Designing a nanobody against a bacterial HTH domain-containing protein

Our target comes from a bacterial helix-turn-helix (HTH) domain-containing protein: MSKIRFSNDEISRLSRNKYVSNVSEKAITYTNEFKIHFIAECSKGKTSRVIFEEAGFDINTLGIRRID

Our starting binder is a nanobody: EVQLVESGGGVVQPGRSLRLSCAASGFTLRNDEMHWVRQAPGKGLEWIGNIDPNGITYYNPSLKSLVTISRDDSTNTLYLQMNSLRAEDTAIYYCARLSFRYIGNYRYYDASWGKGTLVTVSS

The site centers on a target helix carrying Lys35, Phe38, Ile39 and Cys42. From the binder's CDR1, Glu33 forms a salt bridge with target Lys35, while Leu98 and Ala111 of CDR3 cover the helix's hydrophobic face. Binder Tyr109 nestles among target aromatic rings, and binder residues 106 to 108 follow the target loop around Gly63 and Arg65. Numbering is sequential along each chain, with no antibody scheme.

All structures here are computer models, and the effects on binding are predicted from them rather than measured. Each variant is made from, and compared with, the best design so far, which we call the parent.

We begin with L98V in CDR3, which ranks better than the starting design. Leucine reaches target Lys35, Phe38 and Ile39, whereas the shorter valine touches only Ile39, and binder Tyr108 also loses target Ile67. Lost contacts do not explain a gain, though a compact, branched side chain may suit the base of this loop. Val98 is carried forward.

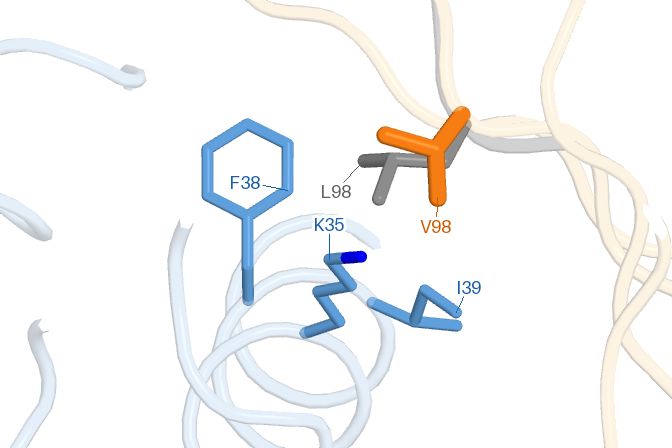
L98V beside target Lys35, Phe38 and Ile39, with the old side chain in gray, the new one in orange and target residues in blue. Throughout, dashed lines are the polar contacts of just the one model drawn; some don't hold up in repeat predictions, and the text doesn't count them.

Combining E33A with R107T is computed to be unfavorable. Alanine gives up the salt bridge to target Lys35. Binder Arg107 lies against target Phe6 and hydrogen-bonds to the backbone of Leu62; threonine trades these for a hydrogen bond to target Tyr30, while keeping the backbone pairing with Gly63. The pose shifts, and binder Tyr109 loses its own bond to Tyr30. Either mutation could be responsible.

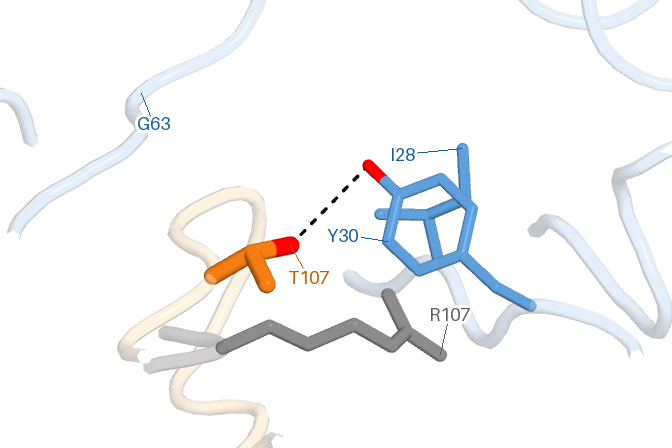
R107T near target Ile28, Tyr30 and Gly63, with the old binder laid onto the new pose.

F100L, in CDR3, ranks far worse. The parent's phenylalanine rests against target Tyr30, and with leucine the binder cannot be placed reliably, so there are no new contacts to read. Since both side chains are hydrophobic, the ring's flat shape or longer reach is probably what matters.

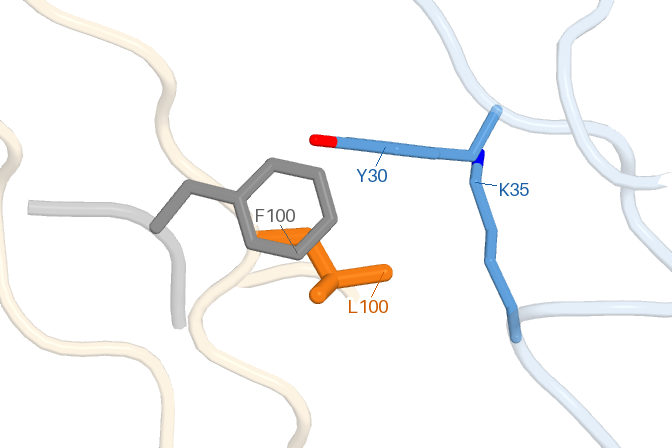
F100L with target Tyr30 and Lys35.

The pair N105T and R107K is predicted to be strongly deleterious. In the parent, Asn105 touches target Ile4, and Arg107 holds the backbone of target Leu62. The variant has no dependable pose. Lysine keeps the charge but lacks arginine's flat hydrogen-bonding group, and threonine adds a branch near the backbone; we cannot separate the two effects.

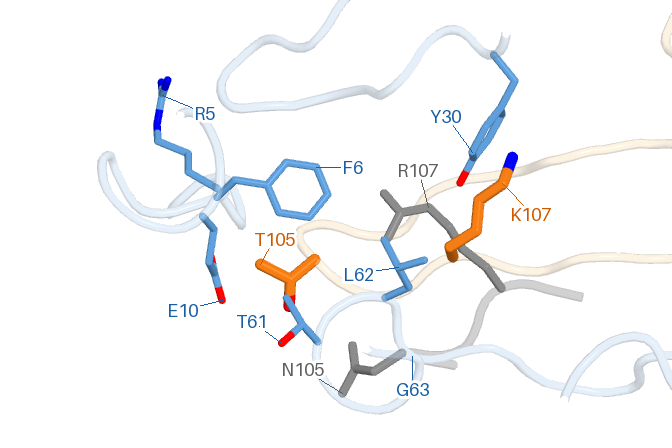
R107K and N105T near target Phe6, Leu62 and Gly63.

Next comes Y109F, which ranks worse. Binder Tyr109 sits among target Tyr30, Phe38, Phe52 and Ile64 and hydrogen-bonds to Tyr30. Phenylalanine lacks only the hydroxyl, yet the binder's placement becomes uncertain. We can infer that this polar tip helps to orient the ring in a largely hydrophobic pocket.

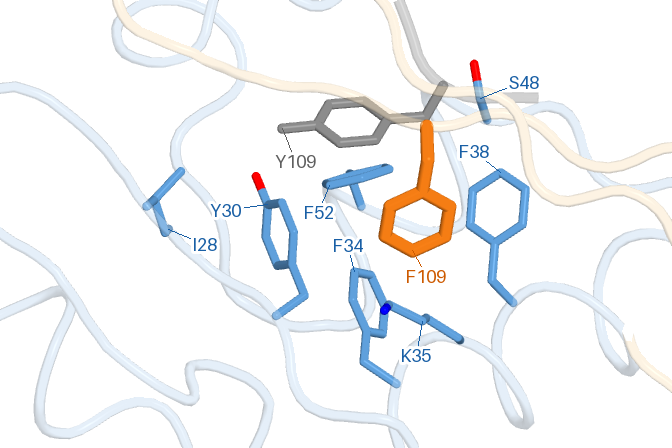
Y109F among target Tyr30, Phe38 and Phe52.

With Y58F and R107W together, the computed effect is highly unfavorable. Tyr58, in the binder's CDR2, only grazes target Asn32, whereas Arg107 engages target Phe6, Leu62 and Gly63. No convincing complex emerges. Exchanging that flexible, charged arginine for a bulky ring looks the likelier cause, although this variant does not isolate it.

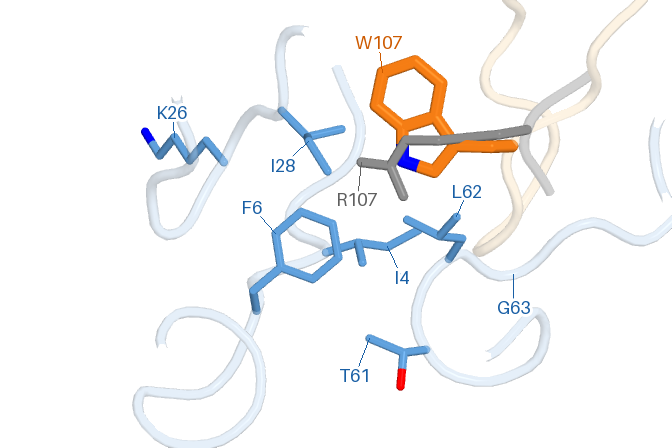
R107W near target Phe6, Ile28, Leu62 and Gly63.

The variant carrying Y106G and A111V ranks far worse. Binder Tyr106 lies along target Gly63 and Arg65, and Ala111 faces target Phe38, Ile39 and Cys42. Glycine removes a ring and loosens the backbone, while valine adds bulk against the helix. The resulting pose is too doubtful to show what either does.

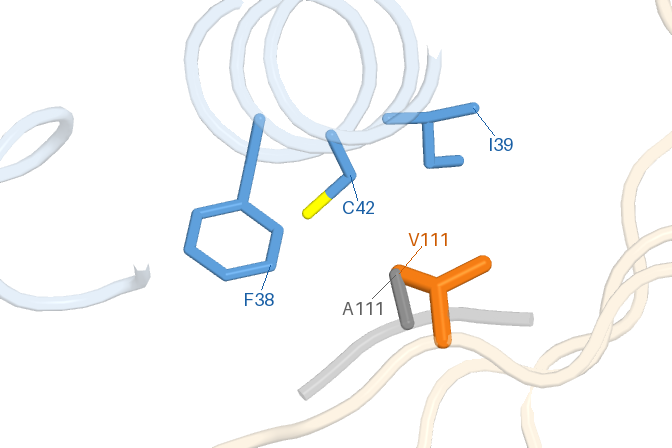
A111V facing target Phe38, Ile39 and Cys42.

R107M plus D110W is predicted to be deleterious. Methionine keeps a long side chain but cannot donate arginine's hydrogen bond to target Leu62. Binder Asp110 just brushes target Phe38, and tryptophan might seem a better partner for that ring, but the modelled binder finds no clear position. Removing both charges from CDR3 may also disturb the loop itself.

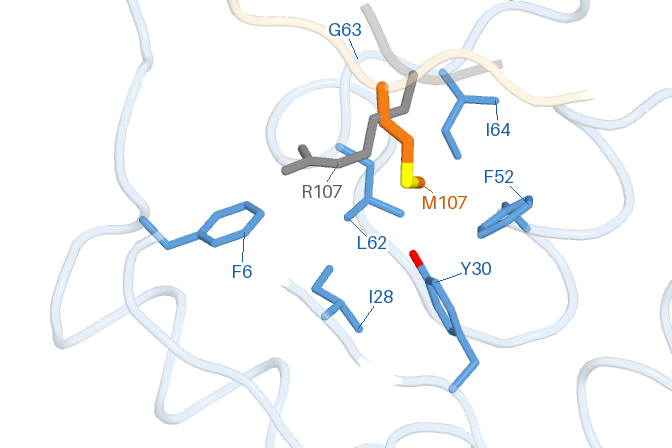
R107M near target Phe6, Tyr30, Leu62 and Gly63.

On its own, N105I ranks far worse. The parent's asparagine contacts target Ile4, so a hydrophobic replacement looks like a reasonable match, yet the variant has no trustworthy pose. Perhaps this part of CDR3 needs a backbone shape that asparagine adopts readily and a branched residue resists.

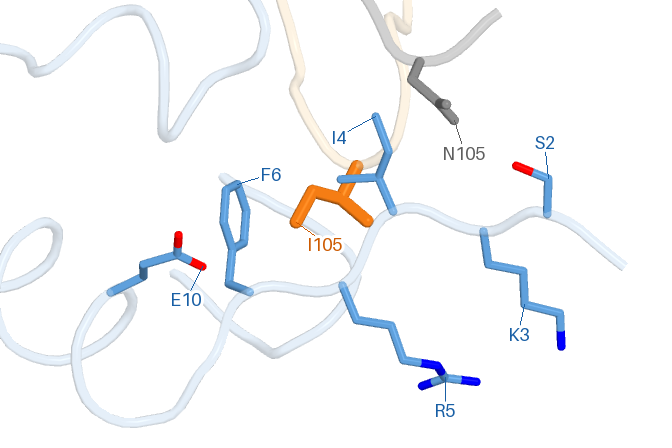
N105I laid onto the parent's pose, near target Lys3, Ile4 and Arg5.

Now take N50S with D110G, a combination computed to be unfavorable. Asn50, in the binder's CDR2, hydrogen-bonds to target Asn32, and serine may be too short to do so. Glycine removes the side chain that skims target Phe38 and could make CDR3 floppier. With the new arrangement unresolved, both explanations stay open.

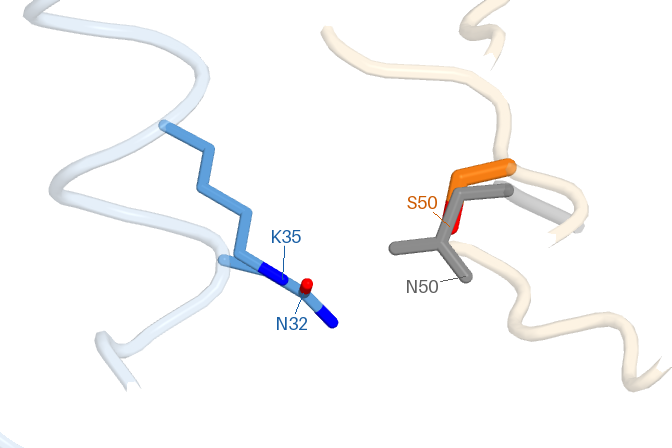
N50S with target Asn32 and Lys35.

For N105Q with Y106M, the prediction is strongly deleterious. These binder neighbors meet target Ile4 on one side and Gly63 and Arg65 on the other. Glutamine moves the amide farther out, methionine replaces a rigid ring with a flexible chain, and the binder no longer settles into a credible position.

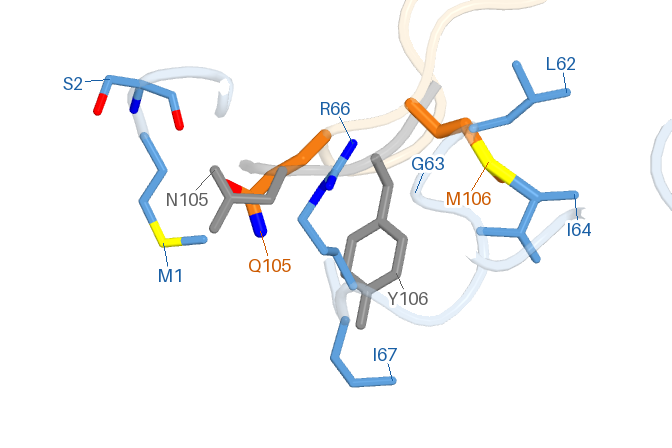
Y106M and N105Q near target Met1, Ser2, Gly63 and Ile64.

At the same positions, N105S and Y106P rank far worse than the parent. Serine shortens the side chain facing target Ile4. Proline takes the ring away from target Gly63 and Arg65 and constrains the backbone just before binder Arg107. That could upset the pairing with the target loop, but the structure is too uncertain to confirm it.

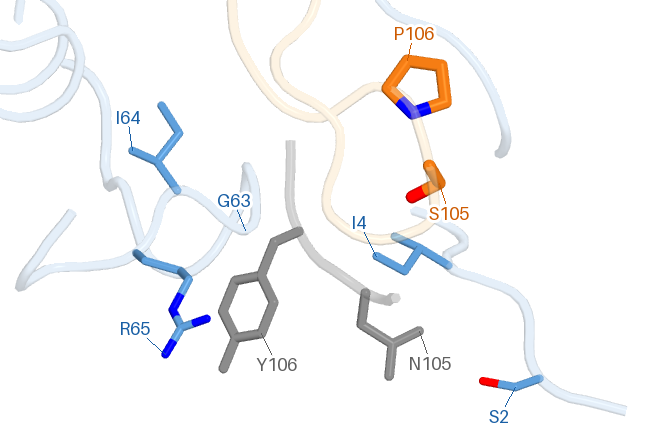
N105S and Y106P laid onto the parent's pose, near target Ile4, Gly63 and Arg65.

E33D with N105G is predicted to be beneficial. Aspartate keeps the salt bridge to target Lys35 on a shorter arm, while glycine gives up target Ile4 and only brushes Lys3 and Gly63. Around them, binder Tyr58, Phe100 and Arg107 gain contact with target Asn32, Lys35 and Ile28, respectively, as binder His35, Trp47 and Ala111 lose contact with target Lys35, Asn32 and Ile39. Glycine may let CDR3 turn more easily, or the shorter acid may seat the helix better. We cannot divide the credit, and both mutations enter the new parent.

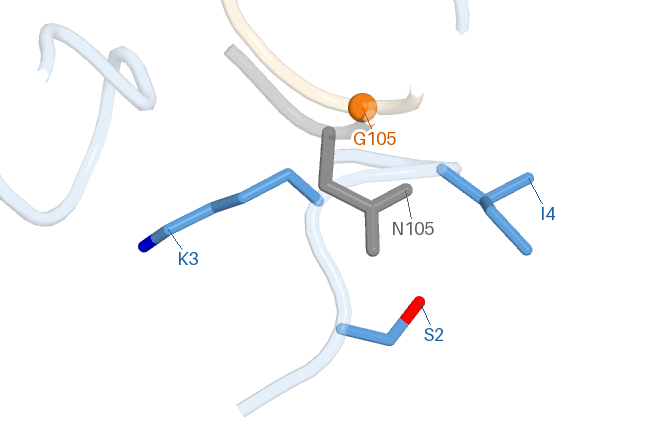
N105G beside target Ser2, Lys3 and Ile4.

V98L together with Y108S is predicted to be neutral. The restored leucine adds target Lys35 and Phe38 to its contact with Ile39, while serine loses the tyrosine's contact with target Arg65. Binder Phe100 and Arg107 also let go of target Lys35 and Ile28. The effects may cancel or may both be small, and the parent stays as it is.

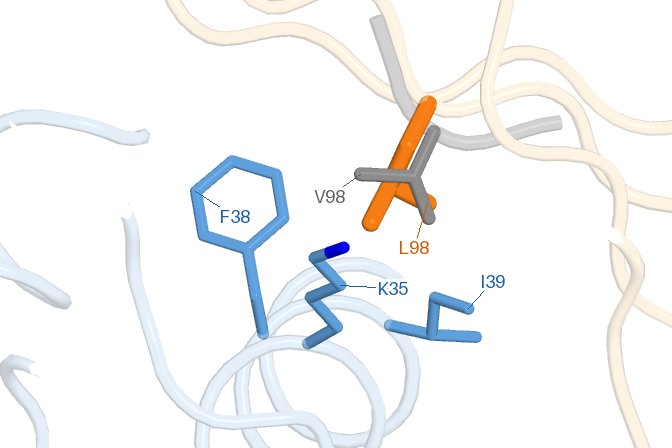
V98L beside target Lys35, Phe38 and Ile39.

The single mutation Y106L ranks far worse. Leucine still touches target Arg65, as tyrosine does, and the only contact lost is between binder Arg107 and target Ile28. That hardly explains so large a drop. One possibility is that an aromatic face suits the target arginine, or braces CDR3, in a way leucine cannot.

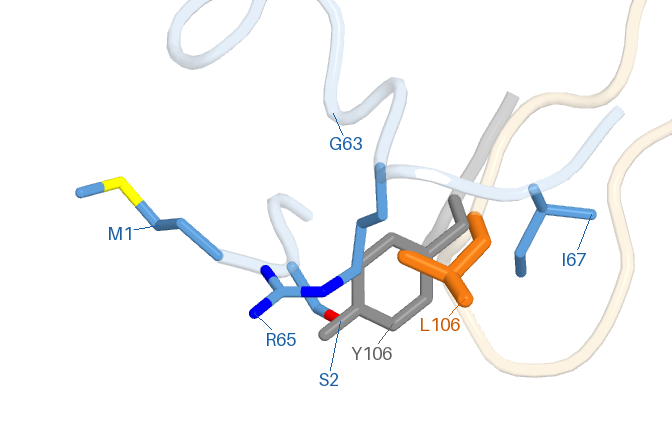
Y106L near target Gly63, Arg65 and Ile67.

Pairing N50H with G105Q is computed to be very unfavorable. Histidine puts a ring where the binder's asparagine hydrogen-bonds to target Asn32, and glutamine adds a long side chain where glycine passes close to target Lys3 and Gly63. Either could crowd the interface, though we have no reliable pose to check.

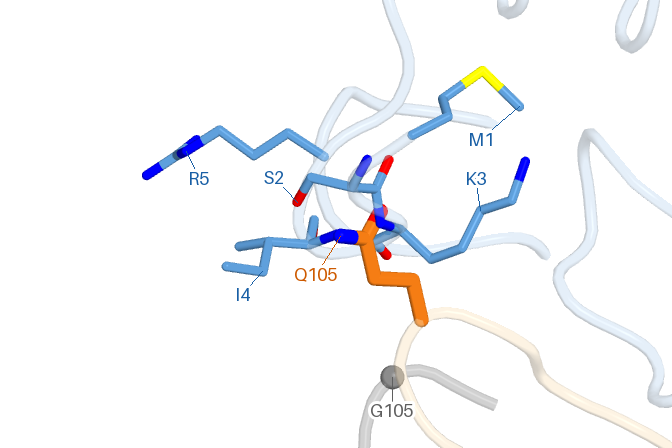
G105Q laid onto the parent's pose, near target Ser2, Lys3 and Ile4.

In CDR1, D33W with H35M ranks far worse. Tryptophan forfeits the salt bridge to target Lys35 and finds no lasting contact in return. Methionine retains the histidine's contact with target Ile39 and adds Ser43, but the binder now sits in a different pose. Both variants that remove the acid move the binder, which suggests an anchoring role, although each carries a second mutation.

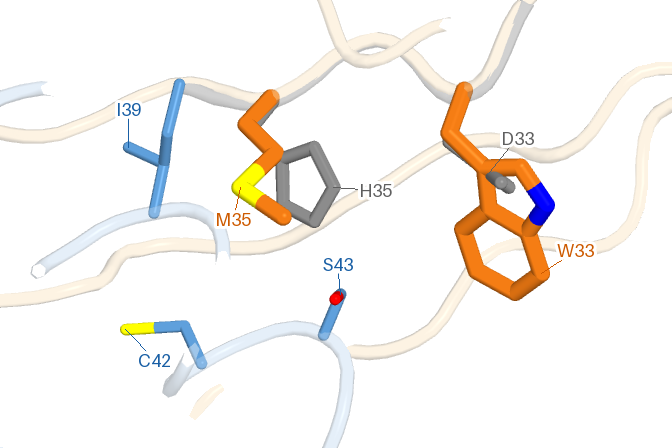
H35M and D33W with target Ile39, Cys42 and Ser43, the old binder laid onto the new pose.

Y106I combined with Y109R is predicted to be highly deleterious. Isoleucine removes the ring beside target Arg65, and arginine brings a charge to the position enclosed by target Tyr30, Phe38, Phe52 and Ile64. The binding mode becomes unclear. Burying a charge there is probably costly, but both tyrosines have already proved sensitive to milder changes.

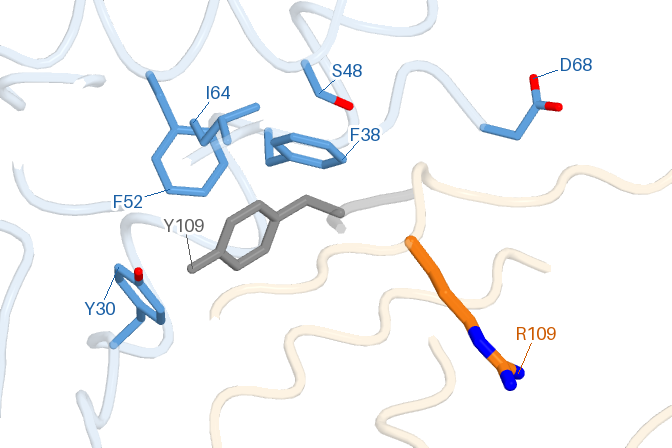
Y109R among target Tyr30, Phe38, Phe52 and Ile64.

I103S with A111V ranks better, and both are kept. Neither isoleucine nor serine at binder position 103 contacts the target consistently. Valine retains alanine's contacts with target Phe38 and Cys42 and also reaches Ile39, while binder Arg107 and Trp113 lose target Ile28 and Cys42. Fuller packing against the helix is a plausible reason, though serine may help indirectly. Since A111V is tolerated here, its earlier poor showing probably owes more to Y106G, allowing for the different parent.

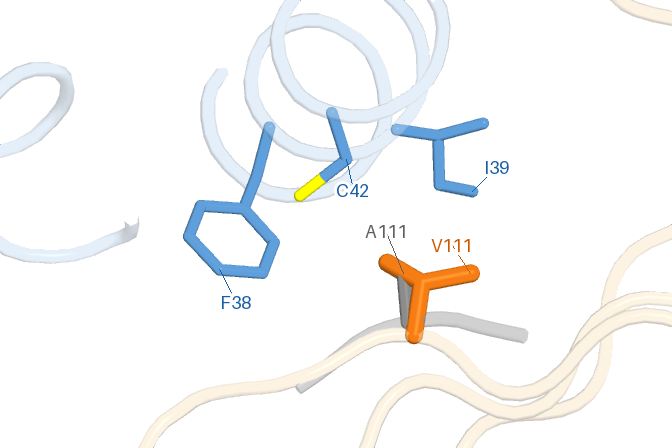
A111V against target Phe38, Ile39 and Cys42.

This last variant is the best overall, carrying E33D, L98V, I103S, N105G and A111V: EVQLVESGGGVVQPGRSLRLSCAASGFTLRNDDMHWVRQAPGKGLEWIGNIDPNGITYYNPSLKSLVTISRDDSTNTLYLQMNSLRAEDTAIYYCARVSFRYSGGYRYYDVSWGKGTLVTVSS

It ranks far better than the starting design, and its interface is predicted with moderate confidence.

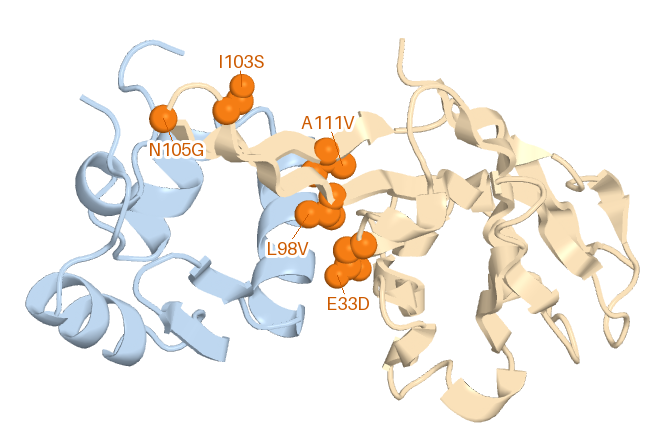
The final complex, with the target in pale blue, the binder in pale orange and side chains that differ from the start as orange spheres.

So what does this target want from a binder? The predictions favor an aromatic CDR3: Phe100 against target Tyr30, Lys35 and Phe38, Tyr106 against target Arg65, and Tyr109 in the hydrophobic pocket with its hydroxyl bonded to target Tyr30. Each is supported by a single mutation. Along the helix, they favor compact hydrophobic side chains, with binder Val98 and Val111 meeting target Ile39 alongside His35 and Trp113.

The remaining preferences rest mainly on paired mutations and are less certain. They point to an acid at binder position 33 for target Lys35, asparagine at 50 for target Asn32, arginine at 107 for the target backbone at Leu62, and glycine at 105. What the predictions discourage is trading the CDR3 rings for aliphatic side chains, putting a charge in the aromatic pocket, removing the salt bridge, or placing a branched or bulky residue at binder position 105.